Shaping an antibody Fv against a Thermococcus TonB-dependent receptor

The starting design is an antibody Fv modelled against helices and neighbouring loops of a TonB-dependent receptor from Thermococcus sp.

Target, possibly one domain of the protein: MGHSIHYKTNIVRWSGFRELVKRVAYGIGYEVEVEKNYLVLNPGHPLVEPLIIEKKGMGFAKTNLIEPHHSIYLLVLHSVAFFGSVELWED

Starting design: VH: QVQLVQSGAEVKKPGASVKVSCKASGYTFTHDEDSWVRQAPGQGLEWMGWIDTDDGDTSYNQKLQGRVTMTTDTSTSTAYMELRSLRSDDTAVYYCARGVAGPAVALGYWGQGTLVTVSS VL: DIVMTQSPDSLAVSLGERATINCKSSQSLSLGSGKLHTLTWYQQKPGQPPKLLIYWSDQRFSGVPDRFSGSGSGTDFTLTISSLQAEDVAVYYCQSWYGDTETFGQGTKLEIK

The predicted pose of the binder on its target:
């Protein structure tokens, strides 16, 4: 089943958000890569695309509704609202 | 250990501007944001804004928008807050503050404060 | 746009007794699954800068005595001093953060009865 989460982010408290994602990744065993203008959160599941979040930009990640990864992606993306602004939708 | 040292007290006339400096010293990893908070005599704390010392992004209290500018000089580890078009009700102690490391806004390091007096 | 309201505005408590200070926000401060709250507490003594006490609503900052504790969720938060000491006489502030803004409560003055 092909299902994706789409998002548009503008993260003003970028340093704080990156620290939150690193702590989440450590706690749940995801791989994380943090760069100056983006980060990558990767559960390592063959049917779940890595979540790539830009400081300011648009993206998507195919999750195929596979749990717990789909729900974790939504929680991480919703948390952006505490560090800036986010719009998201699914298809 | 982080220390924040602010510039000295200022006496200004209405309509003037003031620029307060905040120099960070010591070895530490802190939150990248430098927050500015003021306190009028006998009053509570009022957030003025913050500046991200890594990328220069800012957010200002809308009540003060148009009169405040925050900048940084990374070569000297110094943040600046400039308040323009001063009025008597801008008389206050002005603080800079830095957050503890991590994602939360938790202002663990404060400057000593700078008294700005605006009088005619 | 968040309004932070503390209660009471002032209180007097006998040495060794429990002090309770409340803070209410105009919107929820719950982050993620609801286990984290973007609420911070500060102590300020006369002539001094504020000092950080509690962050994430219930996490004590380094060096803060364990008689200070924070609790609450959503919009309602509490700072508790379990056994008041003379050095705890101060004004206490709550602070919210959300998006790109920070908001302080009006403060609560704590005195010895």
């Amino acid at each position: 089943m092909g299902h994706s989460i789409h998002y548009k982010t503008n993260i003003v408290r970028w340093s704080g958000f990156r620290e939150l994602v690193k702590r989440v990744a450590y706690g749940i065993g995801y791989e994380v890569e943090v760069e100056k203008n983006y980060l990558v959160l990767n559960p390592g599941h063959p049917l779940v695309e890595p979540l790539i979040i830009e400081k300011k930009g648009m993206g998507f990640a195919k999750t195929n509704l596979i749990e717990p990864h789909h729900s974790i992606y939504l929680l991480v993306l919703h948390s952006v609202a505490f560090f800036g602004s986010v719009e998201l939708w699914e298809d | 250990q982080v220390q924040l040292v602010q510039s000295g007290a200022e006496v200004k006339k209405p309509g003037a501007s003031v620029k307060v400096s905040c120099k960070a010293s010591g070895y530490t990893f802190t939150h990248d944001e430098d927050s500015w908070v003021r306190q009028a005599p006998g009053q509570g704390l009022e957030w003025m804004g913050w500046i991200d010392t890594d990328d220069g992004d800012t957010s200002y209290n809308q009540k003060l928008q148009g009169r405040v500018t925050m900048t940084t000089d990374t070569s000297t580890s110094t943040a600046y807050m400039e308040l323009r078009s001063l009025r008597s009700d801008d008389t206050a102690v002005y603080y800079c503050a830095r957050g503890v490391a991590g994602p939360a806004v938790a202002l663990g390091y404060w400057g000593q404060g700078t008294l700005v007096t605006v009088s005619s | 746009d968040i309004v932070m309201t503390q209660s009471p505005d002032s209180l007097a408590v006998s040495l060794g007794e429990r002090a309770t200070i409340n803070c209410k926000s105009s919107q929820s401060l719950s982050l993620g699954s609801g286990k984290l709250h973007t609420l911070t507490w500060y102590q300020q003594k006369p002539g001094q800068p504020p000092k950080l006490l509690i962050y994430w609503s219930d996490q004590r900052f380094s060096g803060v005595p364990d008689r200070f504790s924070g609790s609450g969720s959503g919009t309602d938060f509490t700072l508790t001093i379990s056994s008041l000491q003379a050095e705890d006489v101060a004004v206490y502030y709550c602070q919210s953060w959300y998006g790109d803004t920070e908001t302080f409560g009006q403060g609560t003055k704590l005195e010895i009865k």

Binder residues carry H: or L: for heavy or light chain, target residues have no prefix, and numbering is sequential along each chain. Every structure and outcome here is computed, not measured.

The light chain gathers L:L31, L:T38 and L:Y98 around F82 and sets L:W97 against F83. H:E33 and L:E102 form salt bridges with R13, H:W50 lies against V12 and R13, and H:D55 and H:D57 pair with K55.

What happens when H:G102->T, H:P103->V, H:L107->F and L:G32->I come together? In CDR-H3, the glycine grazes E19 and R23, the proline rests against G16, E19, L20, R23 and F83, and the leucine has no lasting contact. L:G32, in CDR-L1, just reaches L75.

Result: The variant is predicted to bind far better and becomes the running best. The pose shifts, and L:I32 nestles against V24, L75 and V76, while H:T102 and H:V103 only brush E19 and H:F107 makes no consistent contact. H:E33 trades its R13 salt bridge for hydrogen bonds to S15 and the W14 backbone, and H:D52 replaces H:D57 at K55. Covering a hydrophobic patch with isoleucine plausibly helps, but no single mutation can take the credit.

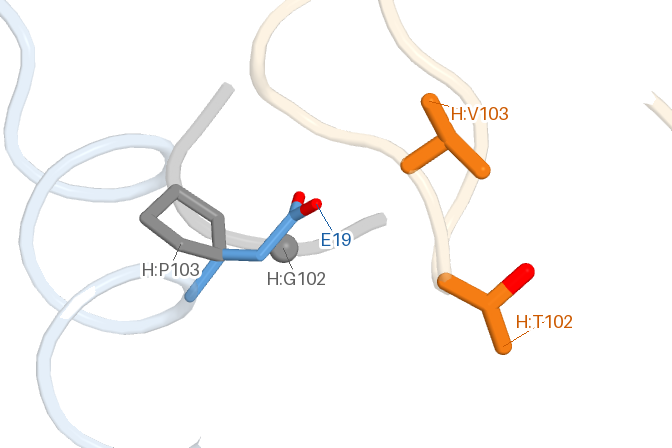
H:P103->V and H:G102->T near E19, with the old binder laid onto the new pose, old side chains gray, new ones orange and target residues blue. Dashes in these pictures mark polar contacts in a single prediction; the discussion ignores those that don't recur across predictions.

How do L:I32->V, L:T38->V, L:Y98->R and L:E102->D fare together? L:I32 covers V24, L75 and V76, L:T38 meets F82, L:Y98 meets A81 and F82, and L:E102 pairs with R13.

Result: This variant ranks far worse. L:V32 keeps only V24 and L:R98 only F82, while L:V38 and L:D102 retain their partners. H:E33 loses its bonds to W14 and S15. Thinner hydrophobic coverage may contribute, though the effects are entangled.

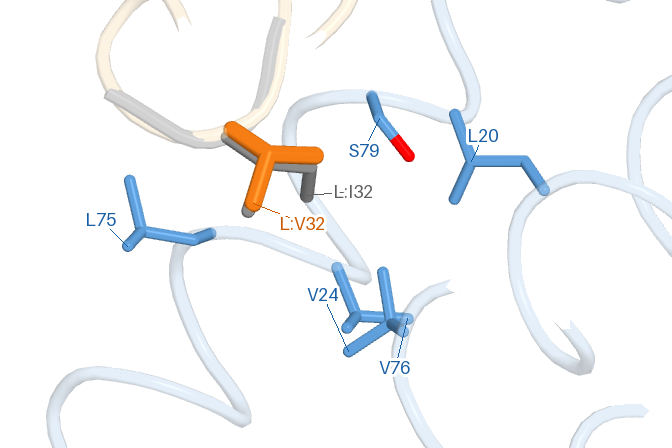
L:I32->V beside L20, V24, L75, V76 and S79.

What does L:Y98->R do alone? This CDR-L3 tyrosine lies against A81 and F82.

Result: It is predicted to bind worse. Arginine keeps F82 but loses A81, and L:W97 loses its hydrogen bond to the F82 backbone. A ring probably suits this nonpolar spot better than a flexible, charged chain.

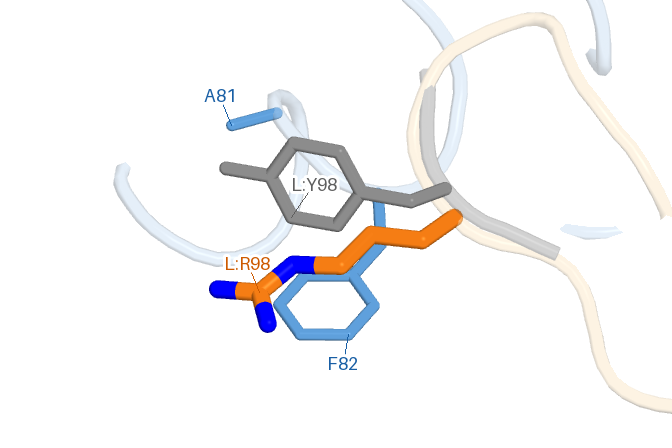
L:Y98->R beside A81 and F82.

What about L:Y55->K, in the framework? The tyrosine only skims E19 and R23.

Result: The mutation is predicted to be very damaging. Lysine gains a salt bridge with E19, and L:Q59 a hydrogen bond to R23, but H:V105 loses its packing against E19, H:E33 its W14 bond, and H:D54 its salt bridge with K36. The new charge pair seems to come at the heavy chain's expense.

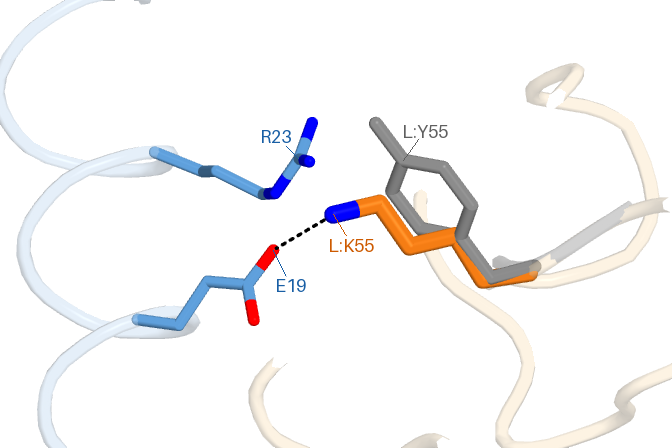
L:Y55->K beside E19 and R23.

What follows from H:E33->V? This CDR-H1 glutamate hydrogen-bonds to the backbone of W14 and S15 and to the S15 side chain.

Result: The variant is far inferior by the score. Valine merely grazes V12, and although H:D32 takes over the backbone bonds, other heavy-chain contacts with R13, K36 and E19 go. A carboxylate here likely anchors the chain by accepting hydrogen bonds at the start of the helix, which valine's side chain cannot do.

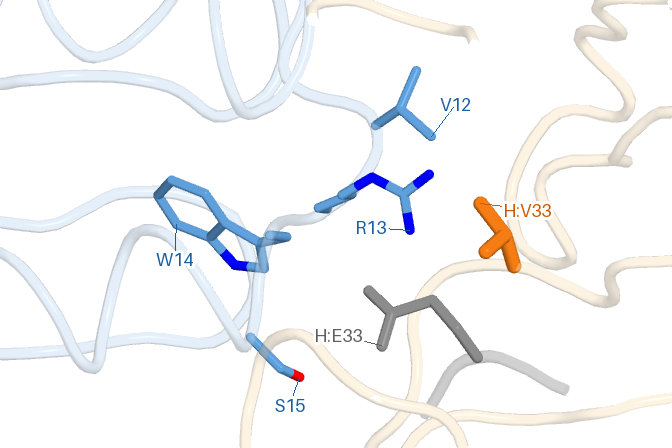
H:E33->V beside V12, R13, W14 and S15.

Does side-chain length matter in H:D52->E? The CDR-H2 aspartate forms a salt bridge with K55.

Result: The variant ranks worse. Glutamate keeps the bridge, while L:W97 gains packing against F82 and L:E102 loses packing against R13. These contacts do not clearly explain the drop.

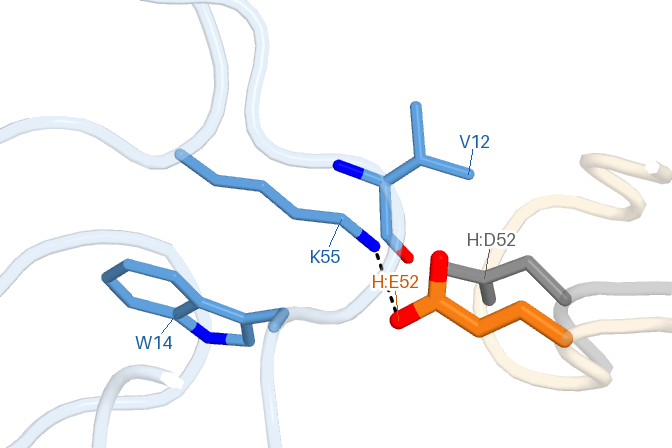
H:D52->E beside V12, W14 and K55.

How does CDR-L1 respond to L:S33->P? The serine makes only glancing contact with L75.

Result: Predicted binding is far worse. Proline has no lasting contact, H:E33 swaps its W14 and S15 bonds for the R13 salt bridge, and H:D54 leaves K36. Proline's constrained backbone may reshape the loop and so disturb the wider fit.

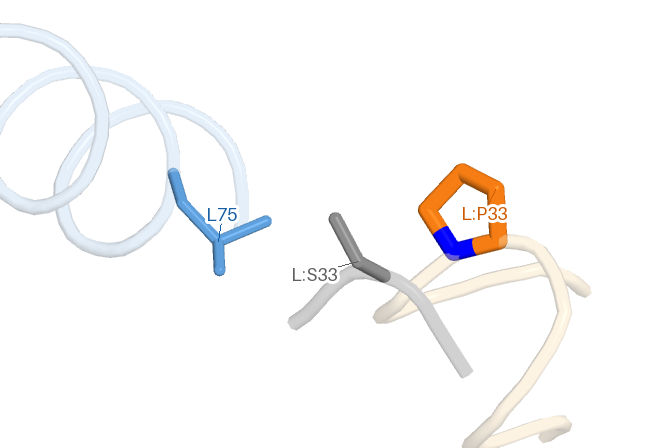
L:S33->P beside L75.

What does reversing a charge with H:D57->R do? In the running best, this CDR-H2 aspartate pairs with K56.

Result: It is predicted to be tolerated, ranking about the same, and is not carried forward. Arginine hydrogen-bonds to N10 and the I11 backbone but sits near the positive K55, and H:D55 loses its bridge to K56. Gains and losses probably cancel.

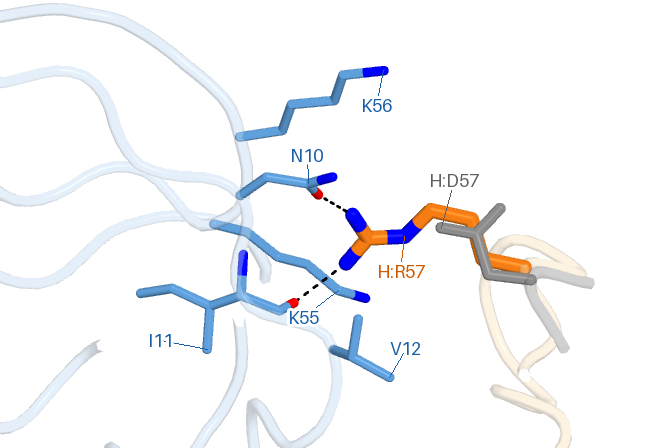
H:D57->R beside N10, I11, V12, K55 and K56.

What comes of adding a side chain with L:G99->L? This CDR-L3 glycine makes backbone-to-backbone hydrogen bonds with A81 and F82.

Result: The variant is inferior by the score. Leucine touches G84, bonds to R13 through its backbone and keeps the F82 bond, but the A81 bond goes, as do H:E33's bonds to W14 and S15. Glycine may allow a better backbone approach.

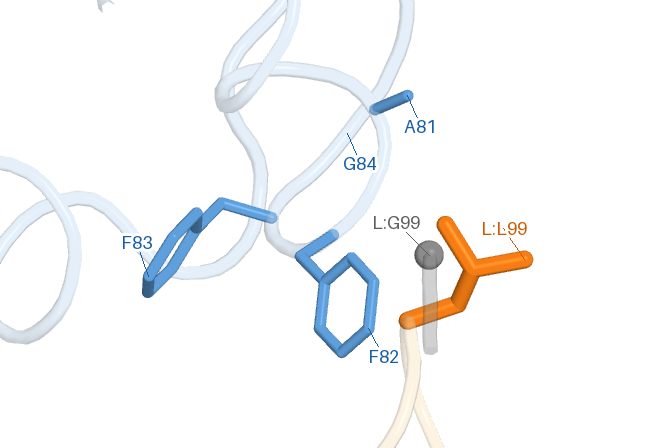
L:G99->L beside A81, F82, F83 and G84.

And L:L36->Y, in CDR-L1? The leucine rests against L20.

Result: The mutation is predicted to be advantageous and joins the running best. Tyrosine keeps L20 and extends to R23 and V24. Its broad ring likely covers more of this helix face, where even arginine offers a nonpolar stalk.

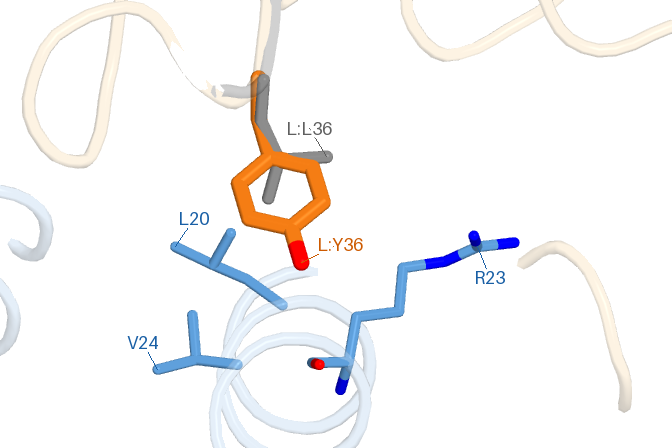
L:L36->Y beside L20, R23 and V24.

What do H:D54->I, H:V105->M, L:L31->N and L:Y98->S do together? H:D54 pairs with K36, and H:V105 touches G16 and E19, bonding to the latter through its backbone. L:L31 meets S79, F82 and F83, and L:Y98 meets A81 and F82.

Result: The variant ranks far worse and cannot be placed reliably on the target, so its contacts are unknown. Removing a salt bridge and two nonpolar partners of F82 could be responsible, but no mutation is isolated.

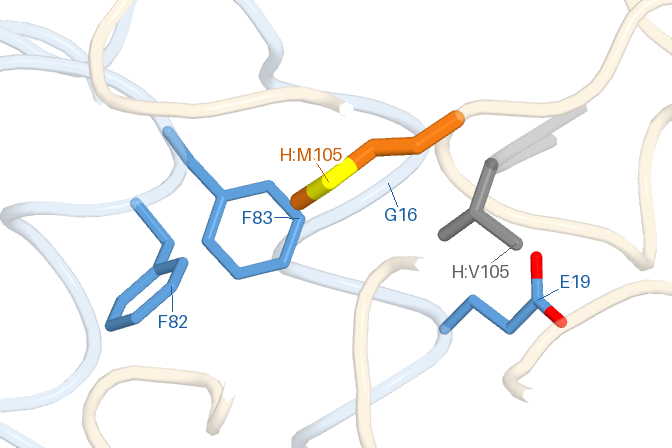
H:V105->M near G16, E19, F82 and F83, with the variant laid onto the earlier design's pose.

How does L:Y98->R behave now that L:Y36 is present? L:Y98 still lies against A81 and F82.

Result: It is predicted to bind far worse than the running best. Again arginine keeps only F82 and L:W97 loses its hydrogen bond, and now L:G99 also loses its bond to A81. The tyrosine appears to help seat its neighbours in the loop.

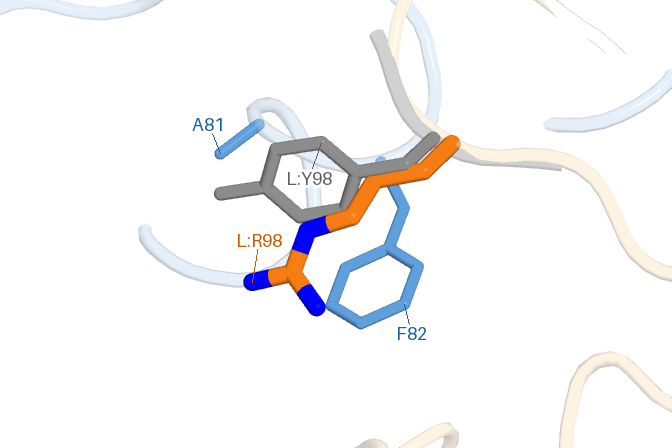
L:Y98->R with A81 and F82.

What about combining H:H31->D, H:T102->G, L:I32->V and L:T38->V? H:H31 brushes S15 and R18, H:T102 brushes E19, L:I32 covers V24, L75 and V76, and L:T38 meets F82.

Result: The combination ranks worse. H:D31 gains a salt bridge with R18, and H:G102 and L:V38 keep the old contacts, but L:V32 only skims L20, V24 and L75. H:A104 and H:V105 lose their backbone bonds to E19. These losses may outweigh the new bridge, though the causes cannot be separated.

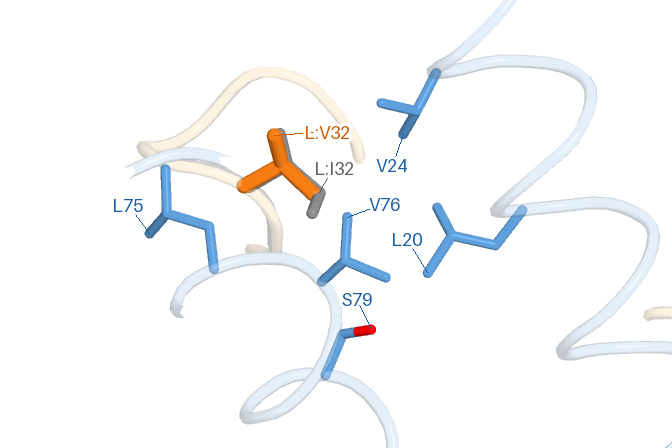
L:I32->V with L20, V24, L75, V76 and S79.

How does a larger ring fare in L:Y55->W? The framework tyrosine still lies at the fringe of E19 and R23.

Result: It is far inferior by the score. Tryptophan only grazes R23, H:A104 loses S15 and E19, and H:D55 loses K56. Since lysine also ranks far worse, tyrosine may be supporting the position of CDR-H3 despite its slight contact with the target.

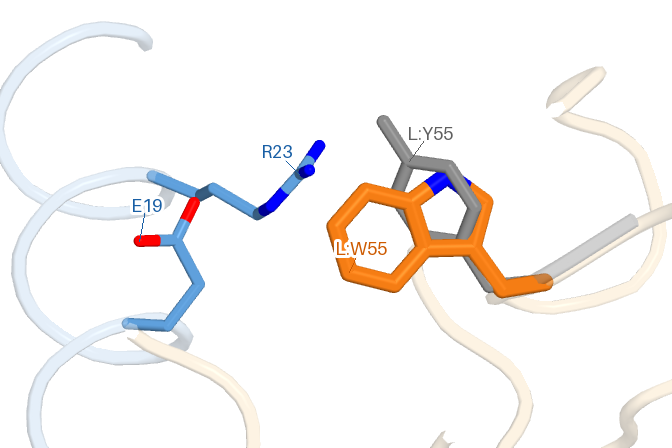
L:Y55->W beside E19 and R23.

What does L:W97->L do in CDR-L3? The tryptophan leans on R13 and hydrogen-bonds to the F82 backbone.

Result: The variant is predicted to bind better and becomes the running best. Leucine settles against F83, which L:L31 gives up. H:A104 gains a backbone bond to R13, H:E33 a bond to the S15 backbone, and H:D57 a bridge to K55, while H:D55 loses K56 and H:V105 loses G16. The smaller side chain may fit F83 while leaving room for R13 to engage CDR-H3.

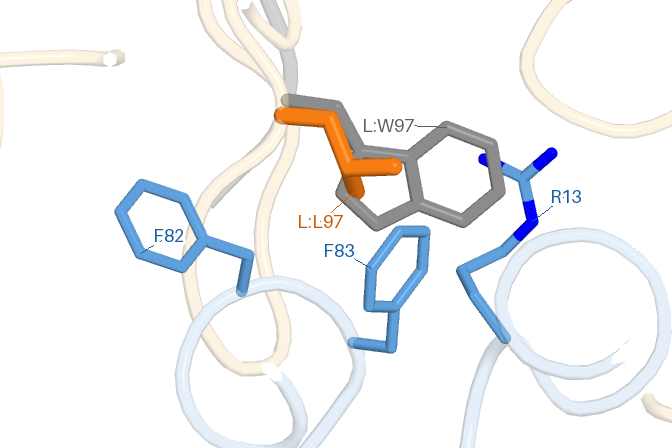
L:W97->L beside R13, F82 and F83.

That variant is the overall best and ranks far better than the start, with a confidently predicted interface. It carries H:G102->T, H:P103->V, H:L107->F, L:G32->I, L:L36->Y and L:W97->L.

Final design: VH: QVQLVQSGAEVKKPGASVKVSCKASGYTFTHDEDSWVRQAPGQGLEWMGWIDTDDGDTSYNQKLQGRVTMTTDTSTSTAYMELRSLRSDDTAVYYCARGVATVAVAFGYWGQGTLVTVSS VL: DIVMTQSPDSLAVSLGERATINCKSSQSLSLISGKYHTLTWYQQKPGQPPKLLIYWSDQRFSGVPDRFSGSGSGTDFTLTISSLQAEDVAVYYCQSLYGDTETFGQGTKLEIK

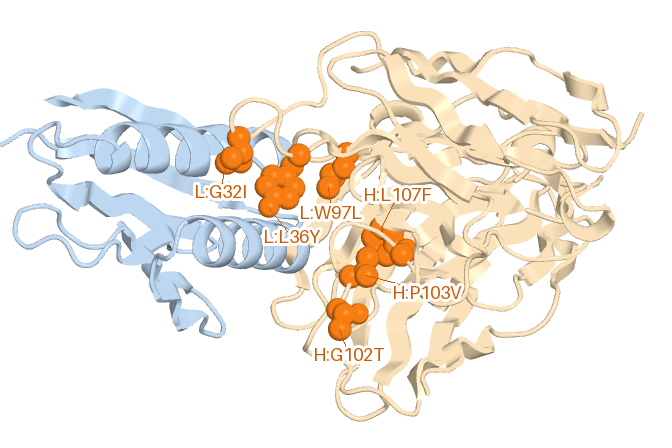
The whole final complex, with the target pale blue, the binder pale orange and side chains that differ from the start as orange spheres.

So what does this target want? Over the helical surface of L20, R23, V24, L75 and V76, the predictions favor broad nonpolar cover, supplied by L:I32, L:Y36 and L:W56. Around F82 and F83, where L:L31 and L:T38 also sit, they favor leucine over tryptophan at L:97, an aromatic ring at L:98, and glycine at L:99 for backbone pairing.

On the polar side, they favor a carboxylate at H:33 for R13, W14 and S15. R13 is further enclosed by H:W50, H:F107, L:E102 and the CDR-H3 backbone. CDR-H2 aspartates meet K36, K55 and K56, with the shorter acid preferred at H:52 and some latitude at H:57.

The predictions argue against arginine at L:98, proline at L:33, valine at H:33, and lysine or tryptophan in place of L:Y55. They also discourage buying a new salt bridge at the cost of existing packing and hydrogen bonds.